# An antibody Fv against an eL8/eL30/eS12/Gadd45 domain

The binder covered a surface made of a β-strand, its adjoining loop and nearby helices on the target, a ribosomal protein eL8/eL30/eS12/Gadd45 domain-containing protein from Eubacteriales. Nothing was measured experimentally; all structures and binding effects were computational predictions.

Target: MQKSKFRSYMGFAARSKNIQVGYNTALVLIANKKVKLLLIAEDVGDNTKKKLTQKCVTNNIKYRVFGKASELSHMTGNVDKGVFAIMDKEFAESICKEIDLIQSEREVSNGS

Starting Fv: VH: EVQLVQSGAEVKKPGESLKISCKGSGYDFSIFNLGWVRQMPGKGLEWMGYILPLQDETRYSEKFKVQVTISADKSISTAYLQWSSLKASDTAMYYCARHENGSIPRQYFAVWGQGTLVTVSS VL: DIVMTQTPLSLSVTPGQPASISCRSSQSLVDSDGDTFLHWYLQKPGQSPQLLIYEASNRASGVPDRFSGSGSGTDFTLKISRVEAEDVGVYYCMQTFNNQHTFGQGTKVEIK

Computed backbone of the complex, before any changes:
């Protein structure tokens, strides 16, 4: 059920043209401070994660490392994308909240 | 269970070097920032700095920037706090603590280690 | 550097009565996106600190609902609606603006 709200917000954001996708696009938008949330798939390469998170910290951009690239691509009508820039504040807040709930529940369930 | 387990108490003399550790378990160590907090005897909490293990990059409090070195070894999920030359004024409890996933505004310490008491005396 | 000032520094409370702790910053802790960079911790006697409130008003997992946080800009408040014996300890606010962190001086709460 938690994943279904996340999927819904990602789908709505994509259909309303509030998500930009791809590594190079994300770098430009981060540098121009246009990104409200950068979503990086867990399974992208370490160098990609390192570069993007470094740019986000430098530019005071929120980010989350969450989900698989194949699933995130499917939710947003894309193929083979691992990086998603959410451009709308309210979508970004809703998506962050759902990610954090899912991860909090994982950490409790993974105790010991 | 997410845990931060710190190395044991230390008793040292002024001028000696020291490296204390904080081992994270139950989560992906590389994507969560880990910070160090000092508490001198009978005093409040002081933030020292944090490390971004994925980037091998640190942020220091200005007060501590030249006094300590923060580092991490991702291969063993361990962060370190290090002095090259201890002073008696370094006597304190030292905590490691983990941020939440992501960056701002989530740079608050949700998970804490048990603390490492460092005593520096002649 | 951002200076954090807590008042009072010490508080003695009759069990079951409310308590209120103020934290003031030397500059605003709310950014242009409306995000708030103020958090509260409790350190019980002989224990590590624990997170109580994040982003001014959100209770951390497992924190009882008698704890609440409020405030904006430079003025923040932690309230305990009915103090219990287990609430004894030192309460700290902490700011995290611009990747720098500062704790307040602490407020010691005791039962009389």

Numbering ran sequentially along each chain, without an antibody scheme.

In the starting model, heavy-chain CDR-H3 lay along target Asn60 to Val65, and CDR-H2 met the target helix bearing Lys49, Lys50, Thr53 and Gln54. The heavy-chain N-terminus reached target Glu107, Asn110 and Gly111, while light-chain aspartates met target Lys62 and Lys89.

## The central strand and neighbouring helix

Compared with the baseline, initially the starting Fv, heavy-chain N101I showed a predicted loss of affinity. Asn101 in CDR-H3 had hydrogen-bonded to target Gln103 and the backbone of target Val65, whereas the mutant could not be placed reliably. An isoleucine side chain cannot form such bonds, which probably contributed.

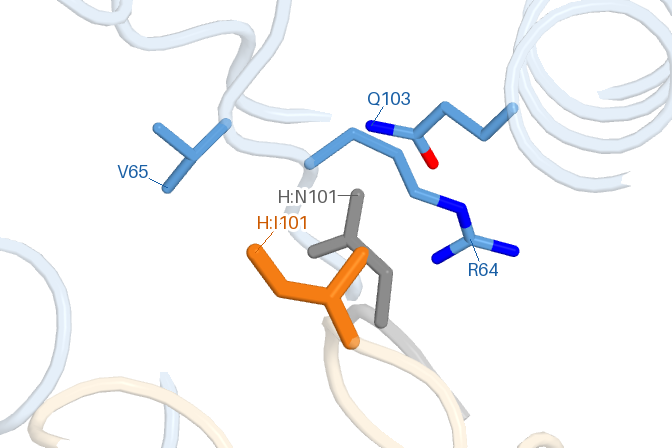
Heavy-chain N101I near target Arg64, Val65 and Gln103, with the old side chain gray, the new one orange and target residues blue. Dashes in these pictures mark polar contacts in a single prediction; the text goes by what most predictions agree on, which may be fewer bonds.

The heavy-chain Q55E mutant's affinity was estimated to be lower than the baseline's. Gln55 in CDR-H2 had hydrogen-bonded to target Thr53 and rested against target Gln54; glutamate gave no dependable pose. The two side chains are similar in shape, so losing the amide's hydrogen-bond donor or adding a charge may have been the cost.

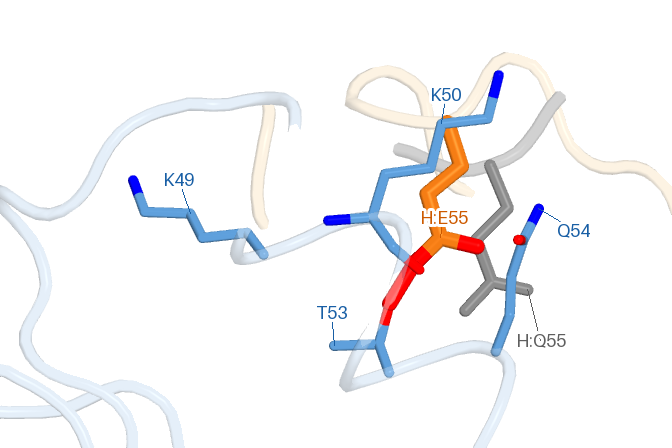
Heavy-chain Q55E with target Lys49, Lys50, Thr53 and Gln54.

The computed change in binding for heavy-chain L54Y was a decrease. Leu54 had lain against target Lys49 and Lys50, whose hydrocarbon stems suit an aliphatic partner. Tyrosine may have been too bulky, although the mutant's placement was too uncertain to confirm this.

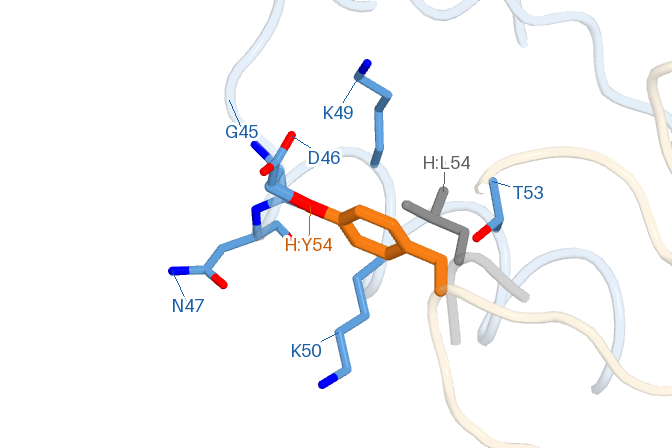
Heavy-chain L54Y with target Asp46, Lys49, Lys50 and Thr53.

## The light-chain periphery

The light-chain A56G mutation strengthened the predicted interaction. Neither residue at this CDR-L2 position held a steady target contact, and heavy-chain Leu54 lost its packing against target Lys50, so the contacts did not explain the gain. A56G entered the baseline.

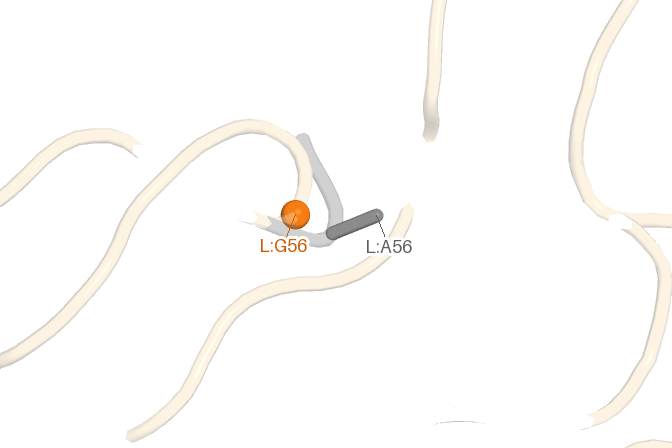
Light-chain A56G, with no target residue close enough to draw.

## CDR-H3 along the strand

On this new background, the binder carrying heavy-chain N101I fell far short of the baseline in predicted binding. Asn101 had still bonded to the target Val65 backbone, and isoleucine again left the pose unresolved. That backbone probably needed a polar partner.

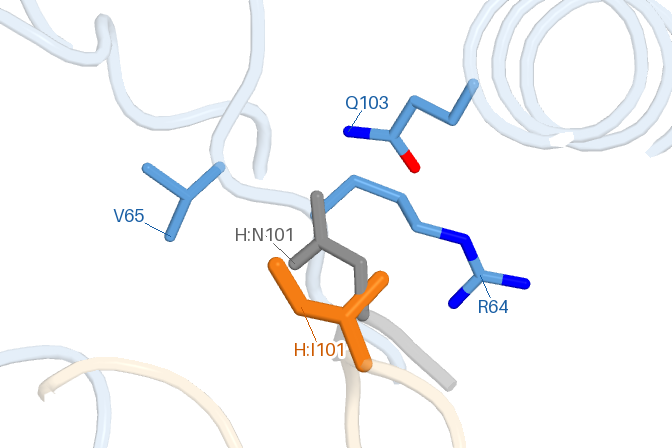
Heavy-chain N101I with target Arg64, Val65 and Gln103.

With heavy-chain E100L, the modelled complex seemed more tightly bound. Heavy-chain Glu100 had made no lasting contact, and leucine only grazed target Glu107. Removing a negative charge near target Asp100 and Glu107 may have mattered more than new packing. Heavy-chain Asn101 regained its bond to target Gln103, and heavy-chain Val2 replaced its neighbour Glu1 in bonding to target Asn110, though some packing against target Gly111 and Lys62 was lost. E100L joined A56G in the baseline.

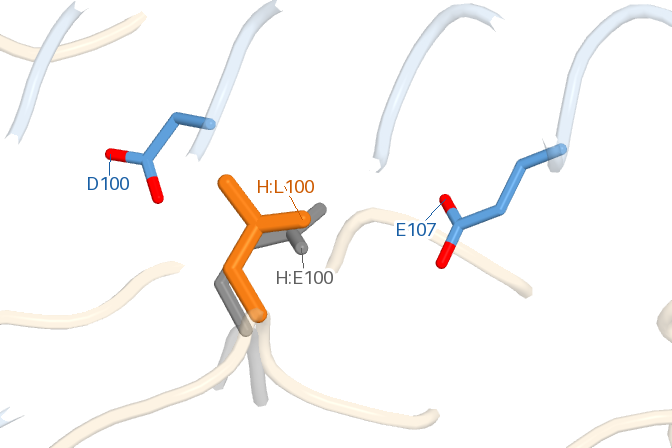
Heavy-chain E100L with target Asp100 and Glu107.

Relative to that baseline, heavy-chain R59T/N101P showed a large predicted loss of affinity. In CDR-H2, threonine gave up Arg59's faint contact with target Val57. Asn101 had hydrogen-bonded to target Arg64, Val65 and Gln103, which proline merely brushed, and the pose shifted. Proline lacks both a side-chain amide and a backbone NH, making it the likelier cause, but neither mutation was tested alone.

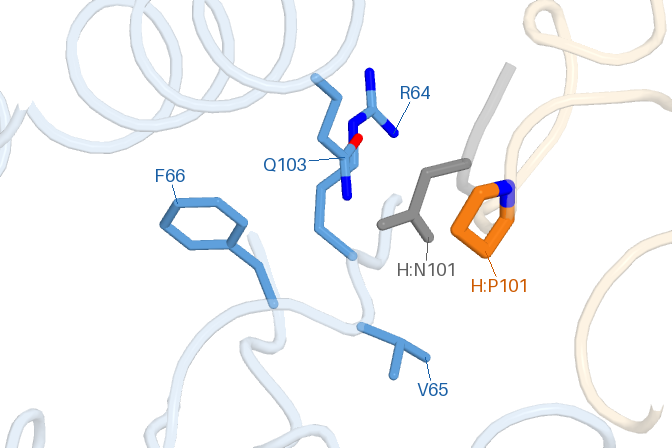
Heavy-chain N101P with target Arg64, Val65, Phe66 and Gln103.

Affinity for the heavy-chain N101G/R106P mutant was estimated to be below the baseline's. Glycine lost Asn101's hydrogen bonds and only skimmed target Arg64 and Gln103. Arg106 had no stable contact in this baseline, and its proline replacement just reached target Lys62. New light-chain salt bridges to target Lys36 and Lys89 apparently did not compensate, and each mutation's share remained unknown.

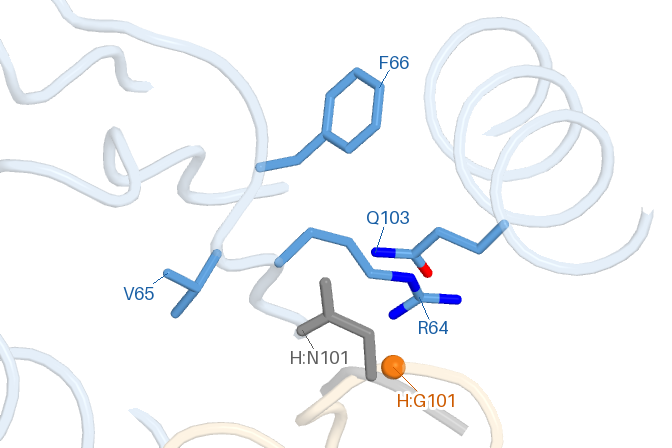
Heavy-chain N101G with target Arg64, Val65, Phe66 and Gln103.

For heavy-chain N101I, now beside Leu100, the computed change in binding was a large decrease. Asparagine's network with target Arg64, Val65 and Gln103 gave way to a complex with no trustworthy pose. A branched, nonpolar side chain seemed unsuitable on every background tried.

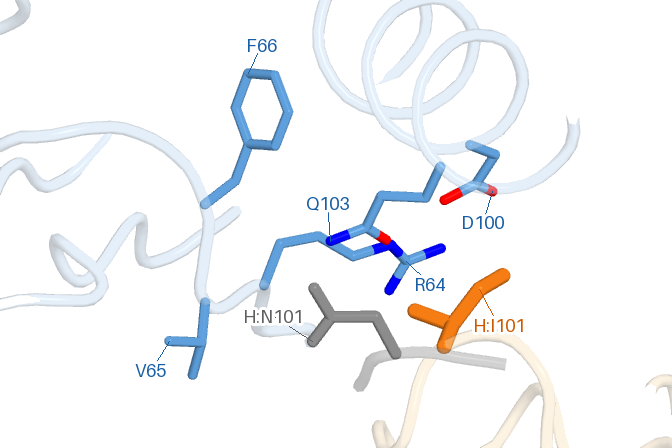
Heavy-chain N101I with target Arg64, Val65, Phe66, Asp100 and Gln103.

Heavy-chain I104V left the predicted interaction about the same. Ile104 had no persistent contact in this baseline, and valine lightly touched target Asn60 and Lys62. The missing carbon seemed to matter little, and the baseline kept isoleucine.

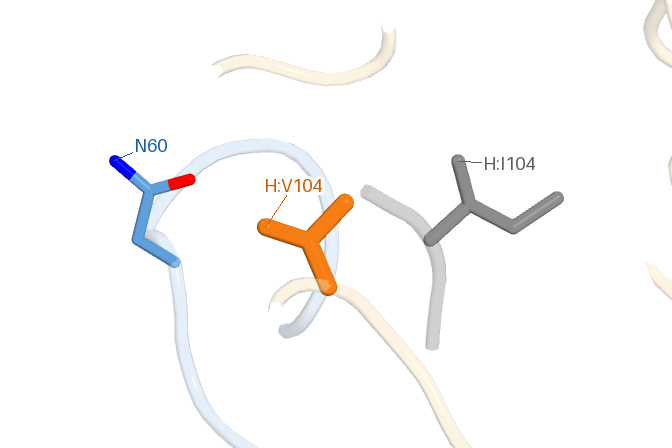
Heavy-chain I104V with target Asn60.

## The heavy-chain loops across helix and strand

The binder carrying heavy-chain L54I underperformed the baseline in predicted binding. Leucine had packed against target Lys49; isoleucine also reached target Asp46 and Lys50. However, the pose shifted, heavy-chain Gln55 lost its packing against target Thr53, and heavy-chain Val2 left target Asn110. Branching nearer the backbone may have added local contact at the expense of the wider fit.

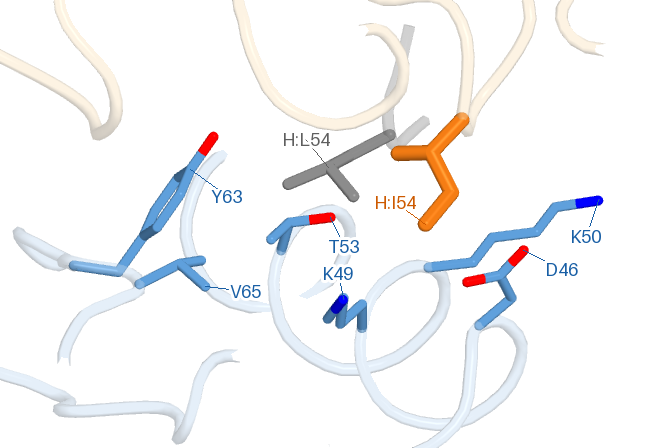
Heavy-chain L54I with target Asp46, Lys49, Lys50 and Thr53.

With heavy-chain N33M, the modelled complex seemed far more loosely bound. Asn33 in CDR-H1 had no consistent target contact and the mutant had no reliable pose, so contacts offered no explanation. Asparagine may have supported the shape of the binding loops.

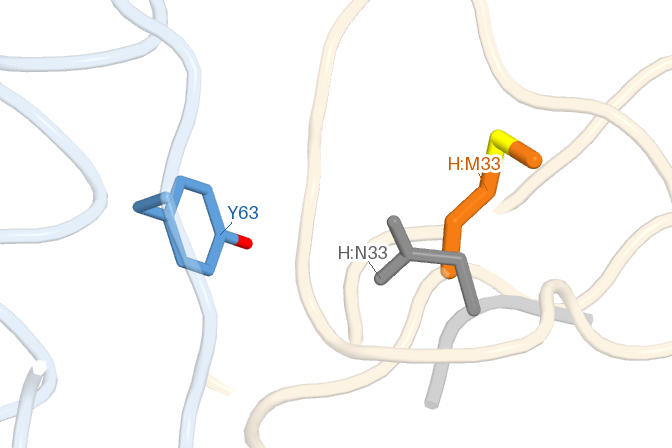
Heavy-chain N33M with target Tyr63.

Against the baseline, heavy-chain Q55R showed a predicted loss of affinity. Gln55 had hydrogen-bonded to target Thr53 and Tyr63, and through its backbone to target Gln54. Arginine still bonded to Thr53 and Gln54 and added packing against target Lys50, but lost Tyr63 as the pose moved. A longer, positive side chain seemed less able to link this lysine-bearing helix to the strand.

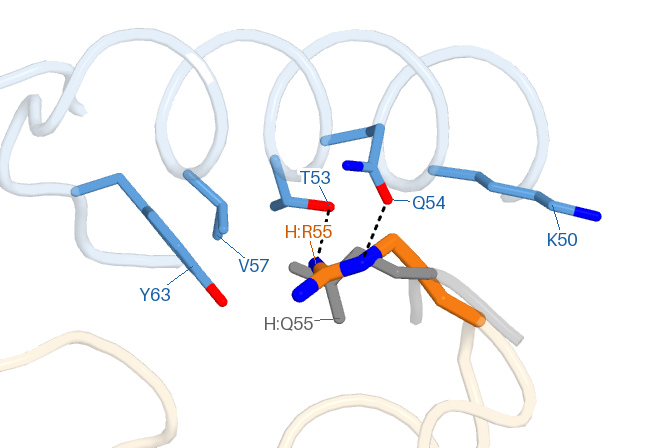
Heavy-chain Q55R with target Lys50, Thr53, Gln54, Val57 and Tyr63.

The heavy-chain Q55R/N101G mutant's affinity was estimated to be lower than the baseline's. In a shifted pose, Arg55 kept a hydrogen bond to target Thr53 but none to target Gln54 or Tyr63, and Gly101 retained only a glancing contact with target Arg64. Heavy-chain Asp56 also lost its salt bridge to target Lys50. Since Q55R was unfavourable alone, glycine's contribution was unclear.

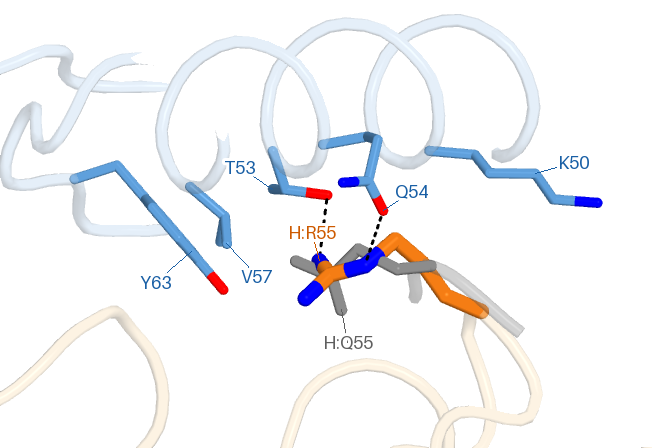
Heavy-chain Q55R in the double mutant, with target Lys50, Thr53, Gln54 and Tyr63.

The computed effect of heavy-chain N101W was a large decrease in binding. Tryptophan spread across target Arg64, Val65, Phe66, Ile99 and Gln103 but made none of asparagine's hydrogen bonds, and heavy-chain Ser103 lost its bond to the target Ile61 backbone. Broader packing apparently could not replace well-placed polar contacts.

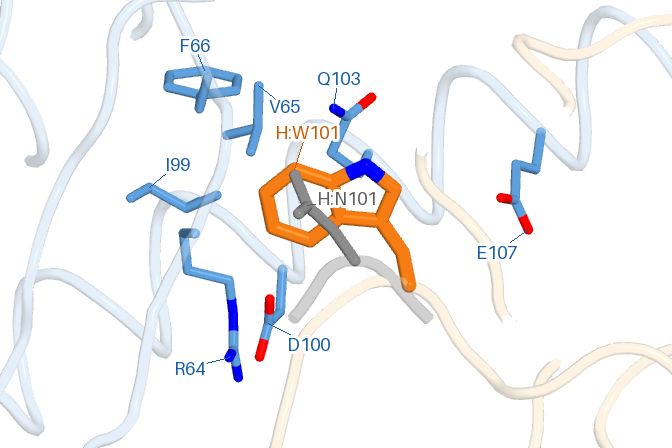
Heavy-chain N101W with target Arg64, Val65, Phe66, Ile99 and Gln103.

Heavy-chain E57S/R106Q weakened the predicted interaction. Serine dropped Glu57's marginal contact with target Gln54, while Gln106 settled against target Arg64, where Arg106 had held no steady contact. In CDR-H2, Gln55 lost its backbone bond to target Gln54, and light-chain Glu55 came near the like-charged target Asp100. These indirect changes may have outweighed the new packing, but could not be assigned to either mutation.

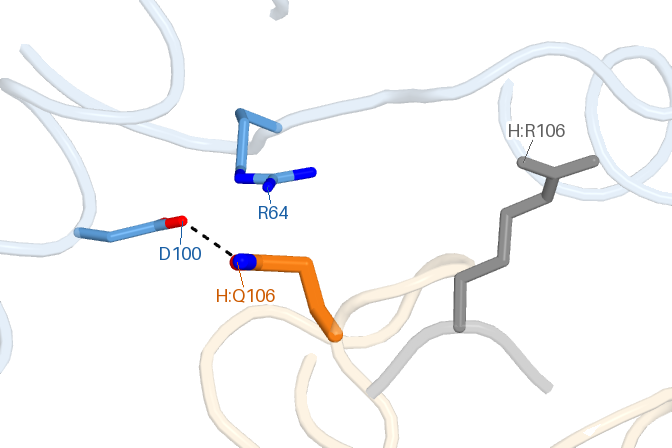
Heavy-chain R106Q with target Arg64 and Asp100, the old binder laid onto the new pose.

The binder carrying heavy-chain I31M/P53L far outperformed the baseline in predicted binding. Met31 in CDR-H1 lay against target Val65, as isoleucine had, and neither Pro53 nor Leu53 in CDR-H2 steadily touched the target. The pose shifted: heavy-chain Leu52 gained packing against target Val57, heavy-chain Leu54 moved from target Lys49 to Thr53, and heavy-chain Pro105 returned to target Lys62, while heavy-chain Val2 released target Asn110. Replacing proline may have let CDR-H2 settle along the helix, though neither mutation was isolated. Both were kept.

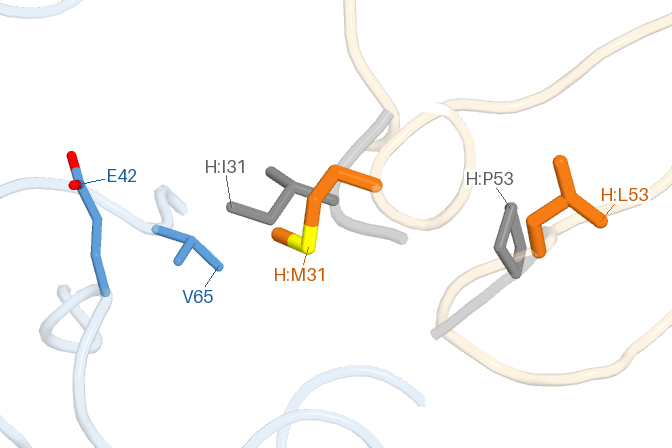
Heavy-chain I31M/P53L with target Glu42 and Val65.

## The whole interface

The best design carried light-chain A56G and heavy-chain I31M/P53L/E100L. Its predicted binding was far better than the start's, and its interface was modelled with confidence.

Final Fv: VH: EVQLVQSGAEVKKPGESLKISCKGSGYDFSMFNLGWVRQMPGKGLEWMGYILLLQDETRYSEKFKVQVTISADKSISTAYLQWSSLKASDTAMYYCARHLNGSIPRQYFAVWGQGTLVTVSS VL: DIVMTQTPLSLSVTPGQPASISCRSSQSLVDSDGDTFLHWYLQKPGQSPQLLIYEGSNRASGVPDRFSGSGSGTDFTLKISRVEAEDVGVYYCMQTFNNQHTFGQGTKVEIK

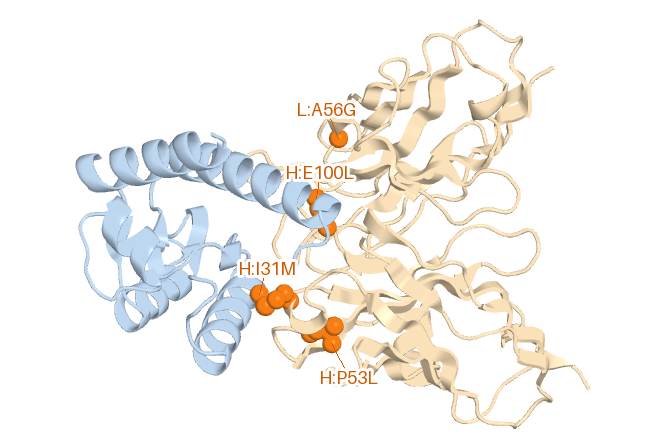
The final complex, with the target pale blue, the binder pale orange and side chains that differ from the start as orange spheres.

Along the target strand, the predictions favored compact hydrogen-bonding residues flanked by nonpolar ones. Heavy-chain Gly102 and Ser103 bonded to target Tyr63, heavy-chain Ile104 and Pro105 covered target Lys62, and heavy-chain Met31 covered target Val65. Asparagine was preferred at heavy-chain 101, although its contacts were not among the steady ones in the final pose.

On the target helix, they favored a neutral glutamine at heavy-chain 55, bridging target Thr53 and Tyr63, with leucines at heavy-chain 52 and 54 supplying packing. Salt bridges completed the interface: heavy-chain Asp56, Arg98 and Arg106 paired with target Lys50, Glu107 and Asp100, and light-chain Asp33 and Asp35 with target Lys36 and Lys62, respectively. Where direct contact was slight or absent, they favored light-chain Gly56, heavy-chain Leu100 and, together with Met31, heavy-chain Leu53.

In the heavy chain, the predictions argued against either charge at 55, tyrosine or isoleucine at 54, methionine at 33, and trading the amide at 101 for hydrophobic bulk, even when the replacement touched more of the target.